# A nanobody against a MerR family regulator, mutation by mutation

The starting design is a 113-residue nanobody that sits against its target using framework residues as well as CDR loops. That target is a MerR family transcriptional regulator from the Terrabacteria group, possibly just one domain of it. Every structure and outcome here is a computer prediction, and nothing has been measured in an assay.

Target sequence: MATERLDTEPMHVLTPPGSMPPERLYMTGDLRALTGLTRTHMDFYLREGIVQPTLRTESGYLLFDAAELETLRAVLRWREEGIAIREIRGRLGRPAAH

Starting nanobody: QVQLVESGGGLVQPGRSLRLSCAASGYTLSRSVMAWYRQAPGKQRELVASIFTNGTAIYADSVKGRFTISRDNGKNTVYLQMNSLKPEDTAVYYCNVRGVNYWGQGTQVTVSS

Computed backbone of the complex, before any changes:
Amino acid sequence: MATERLDTEPMHVLTPPGSMPPERLYMTGDLRALTGLTRTHMDFYLREGIVQPTLRTESGYLLFDAAELETLRAVLRWREEGIAIREIRGRLGRPAAH
Amino acid sequence: QVQLVESGGGLVQPGRSLRLSCAASGYTLSRSVMAWYRQAPGKQRELVASIFTNGTAIYADSVKGRFTISRDNGKNTVYLQMNSLKPEDTAVYYCNVRGVNYWGQGTQVTVSS
């Protein structure tokens, strides 16, 4: 029984009915390649809620839009300037989970 | 219930200006990152501008220097000032509260002679 979908195609985010066509979306690996972050650093930002996925695939993979990539770039710039994580959370509107 | 209402779009000649507004009800914008996106027919939606809670803004390269995002927390409203409009800016413009998947219906901007 053949499947109706090619496994080699990039995962696509399901769009709610009546919404806009899908925008370009990034996986965590794409964000890491574009920013130079290691997996460990990316995992830290995800655990701390500094970086948040825009959507999640049916398979459970995290997807991020271009705005989240730019948010991550802003975070990295602020960290390079010495801005503390607590202040960065405030700028993002993303308070600590605890 | 949360509602985002965009307004201020229209048909204008190249070189003119428009100011878009995004007013929220049922949700307080002051502690959220707000963004404007646009989508032209047959193209993918693209980020135009974002504004962080501290007032820092980021812009797509194609609009940098011409567009300004701002907010008025007292009116629970976010604005996009669009100067020096070009035909390439023709699109439906949407506002979005970052971190939640909620969108308004958009406002049409058409720039044509």
């Amino acid at each position: 029984m053949a499947t109706e979908r090619l496994d080699t195609e990039p995962m696509h985010v399901l769009t709610p009915p009546g919404s806009m066509p899908p925008e370009r979306l990034y996986m965590t690996g794409d964000l890491r390649a574009l920013t130079g972050l290691t997996r460990t650093h990316m995992d830290f930002y995800l655990r701390e809620g500094i970086v948040q996925p825009t959507l999640r695939t049916e398979s459970g993979y995290l997807l991020f839009d271009a705005a989240e990539l730019e948010t991550l770039r802003a975070v990295l710039r602020w960290r390079e300037e010495g801005i503390a994580i607590r202040e960065i959370r405030g700028r993002l509107g993303r308070p600590a989970a605890h | 219930q949360v509602q985002l209402v965009e307004s201020g779009g229209g048909l204008v000649q190249p070189g003119r200006s428009l100011r878009l507004s995004c007013a929220a009800s049922g949700y307080t914008l002051s502690r959220s990152v707000m963004a404007w996106y646009r989508q032209a027919p047959g193209k993918q939606r693209e980020l135009v501008a974002s504004i962080f809670t501290n007032g820092t803004a980021i812009y797509a390269d194609s609009v940098k220097g011409r567009f300004t995002i701002s907010r008025d927390n007292g009116k629970n409203t976010v604005y996009l000032q669009m100067n020096s409009l070009k035909p390439e800016d023709t699109a439906v413009y949407y506002c979005n509260v970052r971190g939640v998947n909620y969108w308004g219906q958009g406002t049409q901007v058409t720039v044509s002679s």

Numbering runs sequentially along each chain, with no antibody scheme. In CDR2, F52 nestles among the target's T71, A74, W78 and L92, while T53 hydrogen bonds to the backbone of target G90 and R91. CDR1's V33 rests on target L92, and CDR3's R98 forms a salt bridge with target E68. From the framework, Y37 hydrogen bonds to the target's D65, R45 pairs with its E23, and L47 lies against its A67 and E70.

Each new design mutates the working design, the best so far, and is compared with it.

## CDR3 and its surroundings

The first design combines I58T in CDR2 with N101R in CDR3, and it comes out ahead in the prediction. I58 leaned on the target's E70, whereas the smaller, polar threonine only grazes E70 and R77. N101 brushed target P16 and L55, and the arginine finds no lasting partner. The pose shifts, but the contacts do not explain the gain. Both mutations enter the working design.

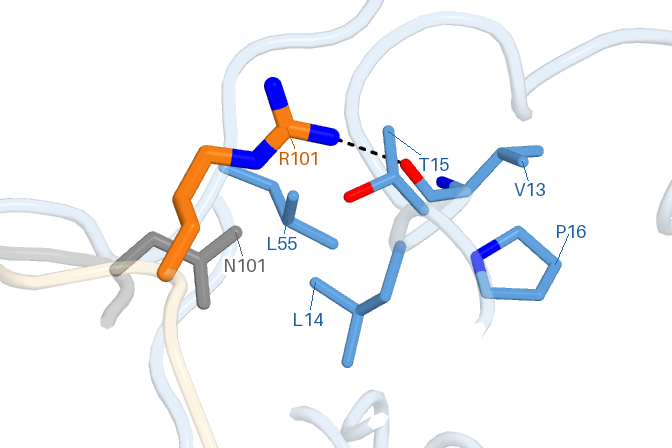
N101R near target P16 and L55, with the old side chain in gray, the new one in orange and target residues in blue. The close-ups each come from a single predicted structure, whose polar contacts are dashed; only those that persist from model to model count as bonds in the text.

G99S and V100I, neighbors in CDR3, also come out ahead. Neither position had a steady contact, and only S99 now reaches the target, lightly, at G93. As the pose shifts, R98 gives up hydrogen bonds to target T71 and the A67 backbone, moves away from the positive R94, and adds a salt bridge with D65. The benefit may therefore be indirect, through how the loop presents its charges. Both mutations stay.

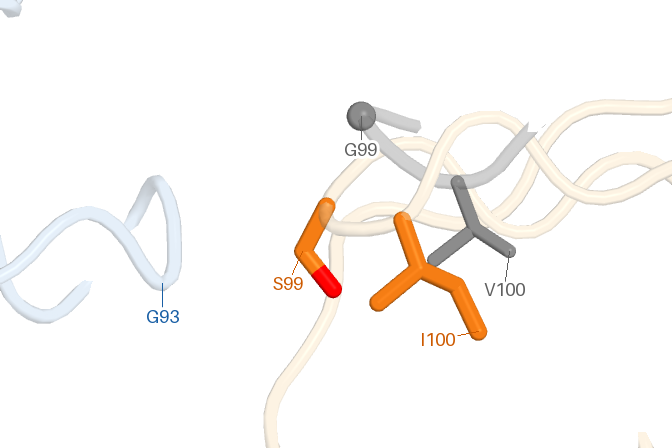
G99S and V100I near target G93, with the old binder laid onto the new pose.

R98N with R101N falls far behind in the prediction. In the working design, both arginines now pair with the target's D65 and E68, and R101 also touches its T54 and Q52 backbone. Neutral asparagines cannot form salt bridges. The nanobody takes a different pose, with N98 against target A74 and N101 against R77, suggesting that the acidic patch needs a positive partner to hold it in place.

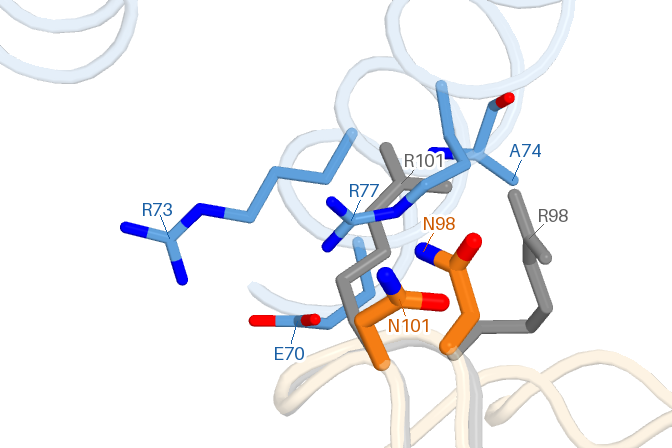
R98N and R101N near target E70, R73, A74 and R77, with the old binder laid onto the new pose.

Pairing V33N in CDR1 with R101G puts the design well behind. V33's nonpolar contact with target L92 becomes a hydrogen bond to that residue's backbone, and glycine keeps none of R101's interactions. The pose shifts, and T53 stops resting on target R91. Either mutation could be responsible.

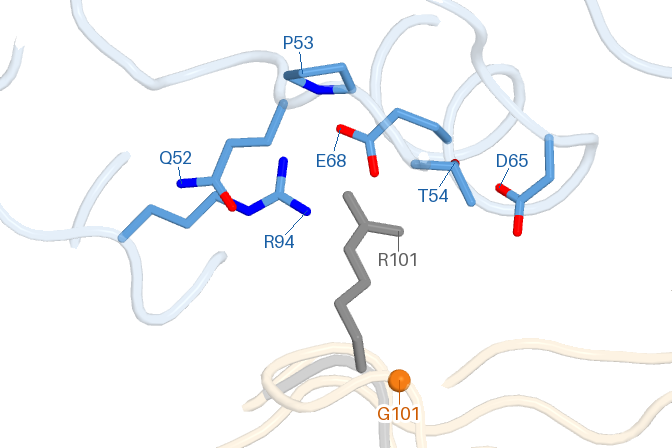
R101G beside target Q52, T54, D65 and E68.

N54W in CDR2 plus R101Q trails by a wide margin. A bulky ring replaces the asparagine lying on target R91, while glutamine removes a charge facing D65 and E68. The prediction settles on no reliable pose, so there are no new contacts to interpret.

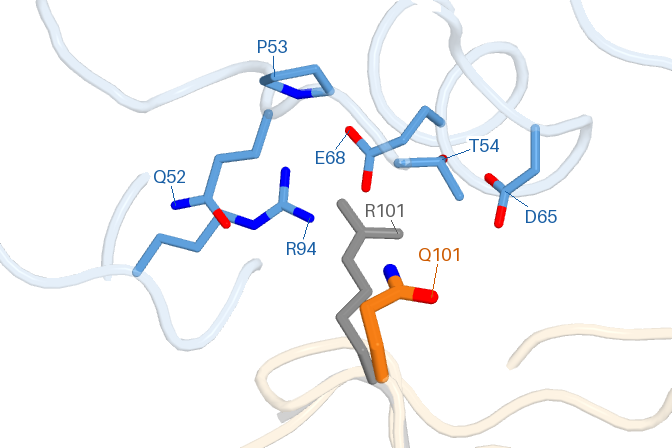
R101Q laid onto the earlier pose, near target Q52, T54, D65 and E68.

## CDR2 and CDR3 on either side of the target's helix

With R31E in CDR1 and F52E in CDR2, the design lands far behind and has no dependable pose. R31 only skimmed target G93, but F52 filled the largely nonpolar space among T71, A74, W78 and L92. Burying a carboxylate there without a partner should be costly, making F52E the likelier cause.

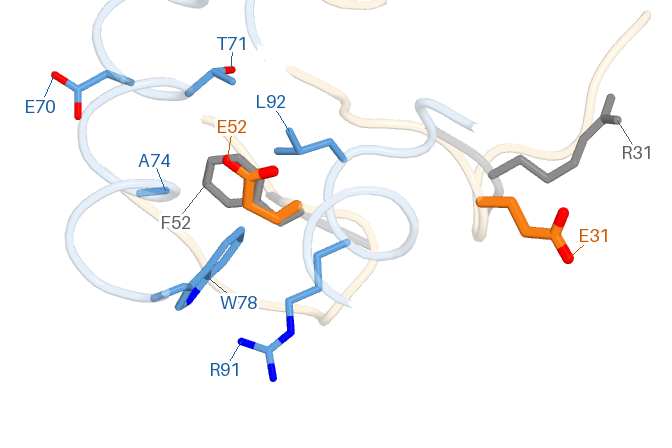
F52E and R31E laid onto the earlier pose, with target T71, A74, W78 and L92.

T56E in CDR2 together with R101F comes out ahead in the prediction. T56 simply rested on the target's W78. Glutamate keeps that contact, adds a hydrogen bond to W78, and reaches R77 for a salt bridge. In the shifted pose, F101 merely brushes target Q52, P53, E68 and R94. R101's salt bridges are gone, but so is its positive charge near R94.

The new CDR2 interactions plausibly supply the gain, although the mutations are not separated. Evidently position 101 need not be arginine, at least while R98 serves the acidic patch. Both mutations are carried forward.

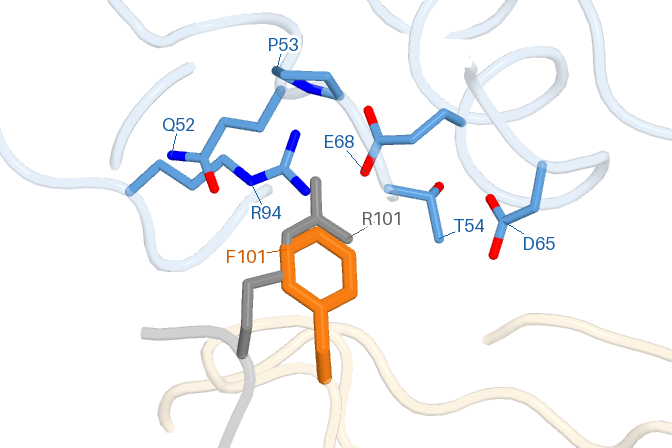
R101F near target Q52, P53, D65, E68 and R94.

R98K and S99G leave the design a long way behind. Lysine keeps the salt bridges to target D65 and E68 but sits near the positive R94, and glycine loses serine's faint touch on G93. Framework Y37 also loses its hydrogen bonds to target D65 and the A67 backbone. Charge alone may be insufficient here: arginine's broad, flat tip could help maintain the geometry that Y37 needs.

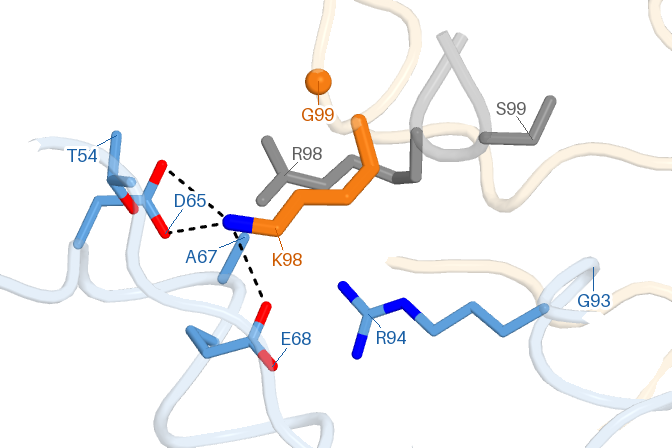
R98K and S99G with target D65, A67, E68, G93 and R94.

## The CDR2 loop around the target's W78 and R91

Changing CDR2 with F52Q and E56Y sends the prediction far behind. Glutamine replaces the ring lying against target W78 and L92, and tyrosine cannot reproduce E56's salt bridge to R77. No trustworthy pose emerges, and either loss might account for that.

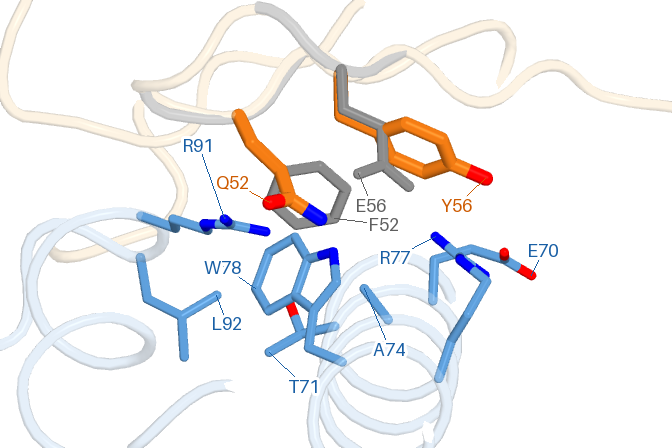
F52Q and E56Y laid onto the earlier pose, near target A74, R77, W78 and L92.

T53N with S99N comes out behind. N53 keeps the hydrogen bond to the target's G90 backbone and the backbone pairing with R91, but loses threonine's additional bond to the R91 backbone. N99 goes beyond serine's light contact, hydrogen bonding to the backbone of target L92 and G93. Across the interface, framework R45 loses its salt bridge to target E23. New bonds in one place may not repay losses elsewhere.

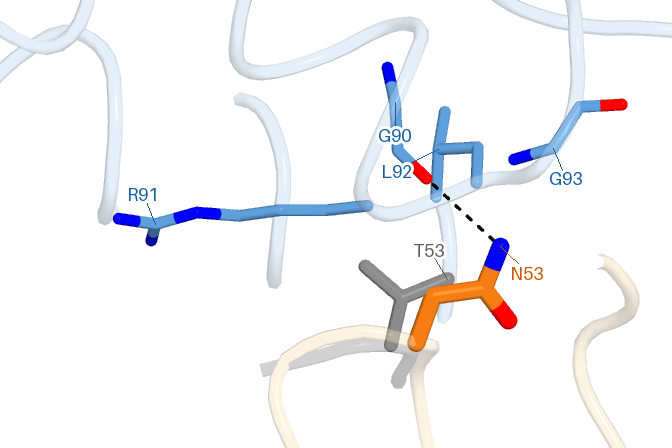
T53N beside target G90, R91, L92 and G93.

The prediction puts F52H with T53K far behind, without a convincing pose. Histidine is aromatic, but smaller and more polar than the phenylalanine that met target W78 and L92. Lysine trades threonine's short reach to the G90 and R91 backbone for a long positive chain beside a target arginine. Both are plausible liabilities.

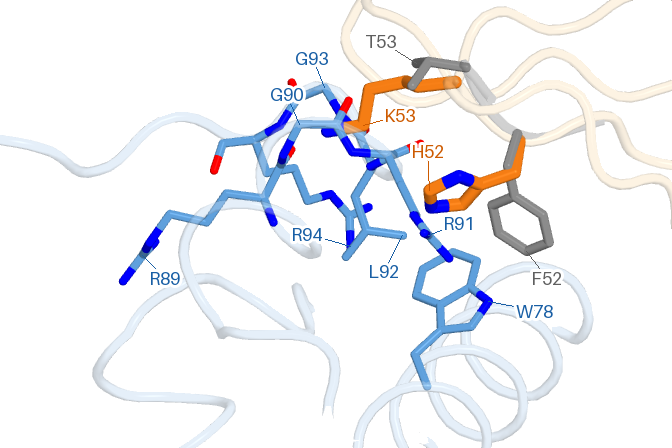
T53K and F52H laid onto the earlier pose, with target W78, G90, R91 and L92.

F52Y and N54R come out behind. Tyrosine still meets the target's W78 and L92 but loses T71 and A74, perhaps because its hydroxyl fits poorly there. R54 keeps asparagine's contact with target R91, reaches G90, and forms a salt bridge with E87. In the shifted pose, E56 gives up its salt bridge to target R77 and its hydrogen bond to W78, pairing with R91 instead and nearing the negative E87. Y37 also loses its bond to target D65.

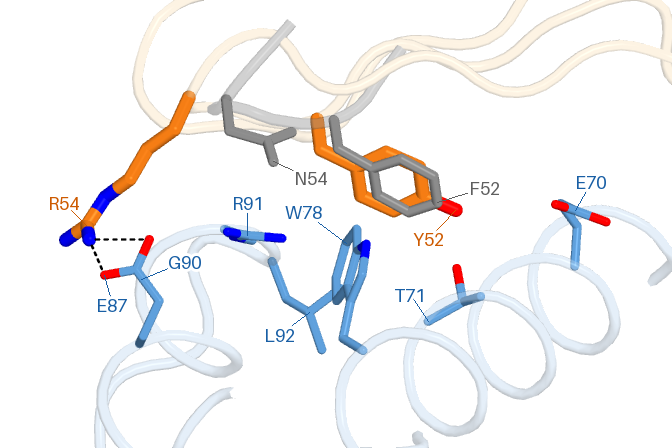
F52Y and N54R among target T71, W78, E87, R91 and L92.

V33T with F52L finishes far behind, and the pose is uncertain. Both original residues touched target L92. Threonine swaps one of valine's methyl groups for a hydroxyl, while leucine stays nonpolar but lacks the flat ring. Greasiness alone may not be enough at position 52, though V33T clouds that reading.

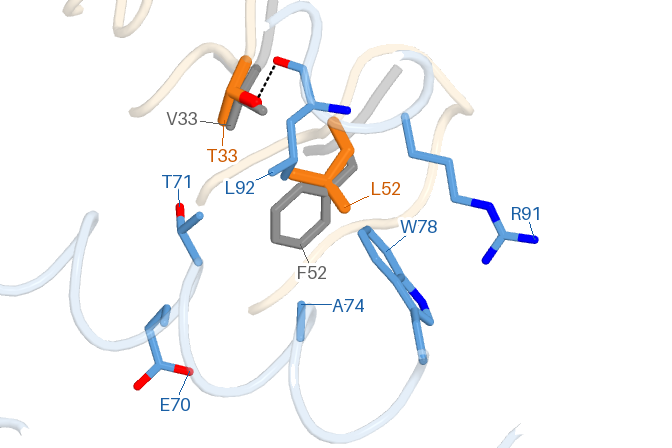
F52L and V33T with target T71, A74, W78 and L92.

Combining F52R with R98Q also drops the design far behind. One mutation puts a charge into the nonpolar site by target W78 and L92, and the other removes the charge that paired with D65 and E68. With no clear pose, their effects cannot be told apart.

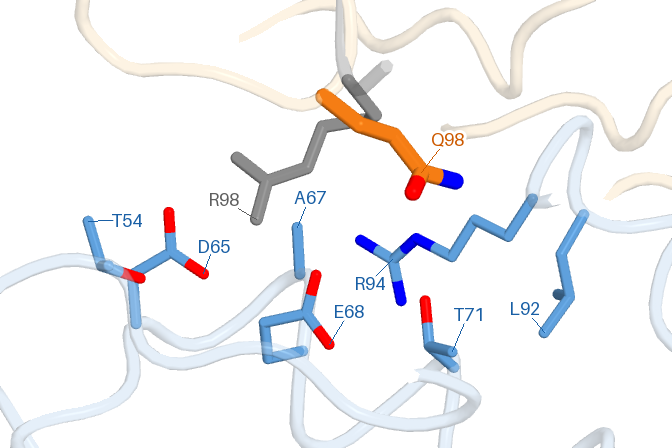
R98Q laid onto the earlier pose, near target D65, A67, E68 and R94.

F52N and T53N leave the prediction well behind, again lacking a settled pose. A small amide is unlikely to cover the target surface that F52 did, from T71 to L92. T53N still allowed a pose when paired with S99N, which points toward losing the ring as the larger problem.

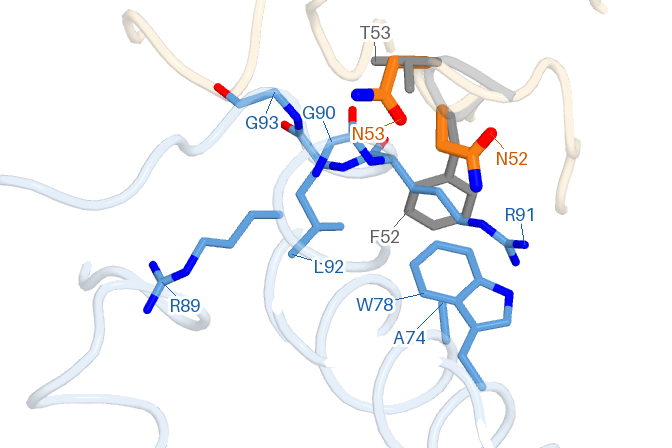
F52N and T53N laid onto the earlier pose, near target A74, W78, G90, R91 and L92.

## CDR3 and the target's D65 and E68

E56Q with R98E comes out far behind. Glutamine neutralizes the partner of target R77, and glutamate at 98 would face the negative D65 and E68 that arginine attracted. No firm pose is predicted, consistent with spoiling the charge match at both sites.

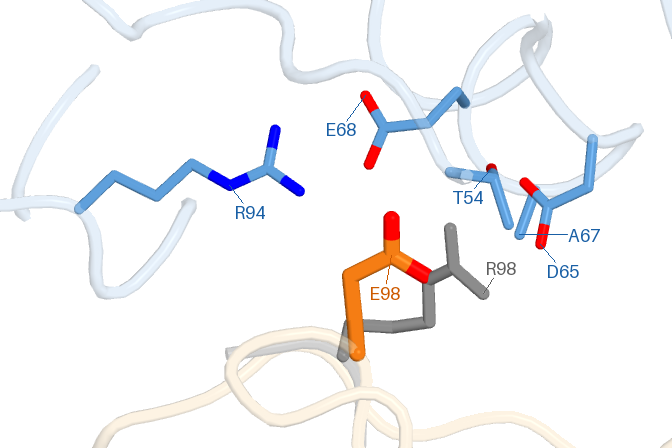
R98E laid onto the earlier pose, with target D65, A67, E68 and R94.

R98K paired with F101L falls a long way behind. Lysine retains the salt bridge to target E68, loses the one to D65, and lies close to R94. Leucine keeps none of F101's light contacts. Y37 again lets go of target D65 and A67, and since both lysine designs share that loss, R98K is the natural suspect.

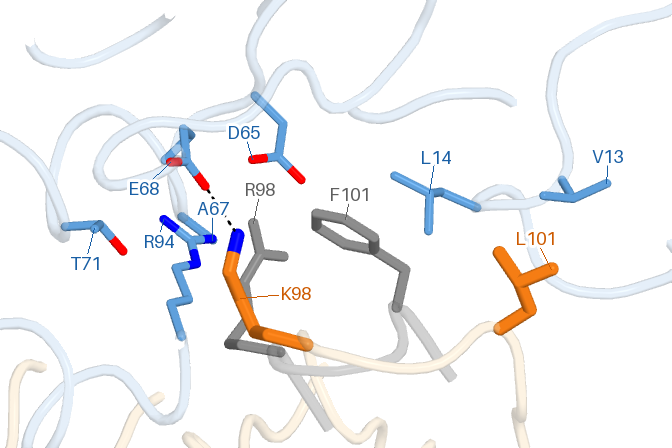
R98K and F101L with target D65, A67, E68 and R94.

With R98S and F101Y, the prediction is again far behind. Serine hydrogen bonds to target R94 in place of arginine's salt bridges to D65 and E68. As the pose shifts, Y101 engages more than phenylalanine did, bonding to target E23 and lying against T54 and L55. Those contacts apparently cannot make up for an unpaired acidic patch.

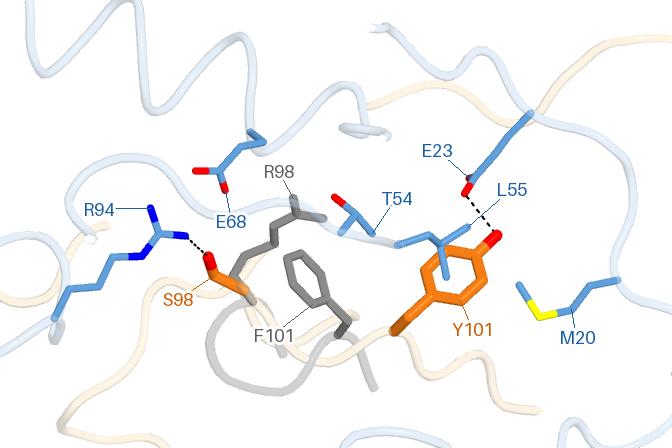
F101Y and R98S near target E23, T54, L55 and R94, with the old binder laid onto the new pose.

N54A with F101L comes out about level in the prediction. Alanine gives up N54's contact with target R91, while leucine trades phenylalanine's glancing contacts for one with target T54. Unless the effects cancel, both positions tolerate these changes, which further implicates R98K in its earlier pairing with F101L. The working design stays as it is.

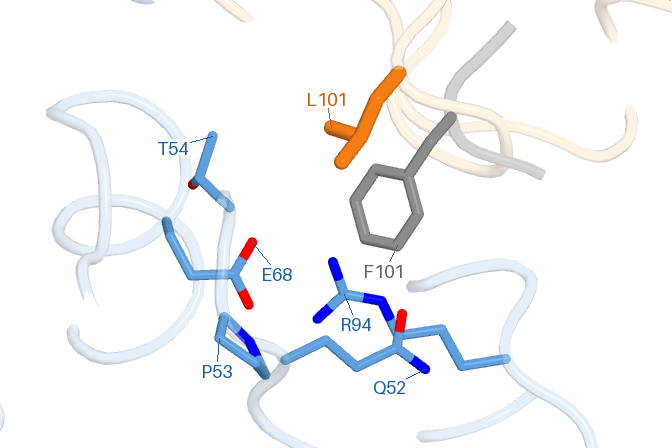
F101L near target Q52, P53, T54, E68 and R94.

## The whole interface

The best design overall carries T56E, I58T, G99S, V100I and N101F, the last by way of arginine. It comes out far ahead of the start in the prediction, with a confidently modelled interface.

Final nanobody: QVQLVESGGGLVQPGRSLRLSCAASGYTLSRSVMAWYRQAPGKQRELVASIFTNGEATYADSVKGRFTISRDNGKNTVYLQMNSLKPEDTAVYYCNVRSIFYWGQGTQVTVSS

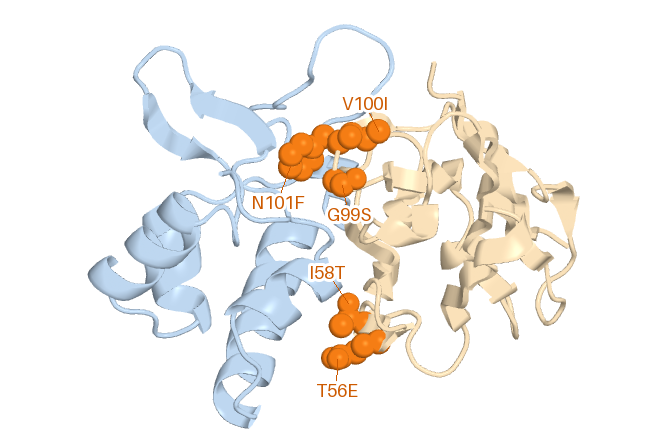
The final complex, with the target in pale blue, the binder in pale orange and side chains that differ from the start as orange spheres.

Because the mutations came in pairs, what this target wants has to be inferred. The predictions favor phenylalanine at binder position 52, against target T71, A74, W78 and L92, and arginine at 98, facing D65 and E68. Every design replacing either falls behind, even with tyrosine at 52 or lysine at 98.

Around those anchors, they favor a small nonpolar V33 on target L92, T53 bonding to the G90 and R91 backbone, and a negative E56 reaching R77 and W78. Binder positions 54 and 101 look more forgiving. The framework, never mutated, supplies Y37 at target D65 and A67, L47 along the same helix, R45 at E23, and Y94 and W103 on M20.

The predictions argue against polar or charged side chains at 52, a neutral or negative one at 98, and new contacts that come at the expense of those Y37, R45 and E56 already make.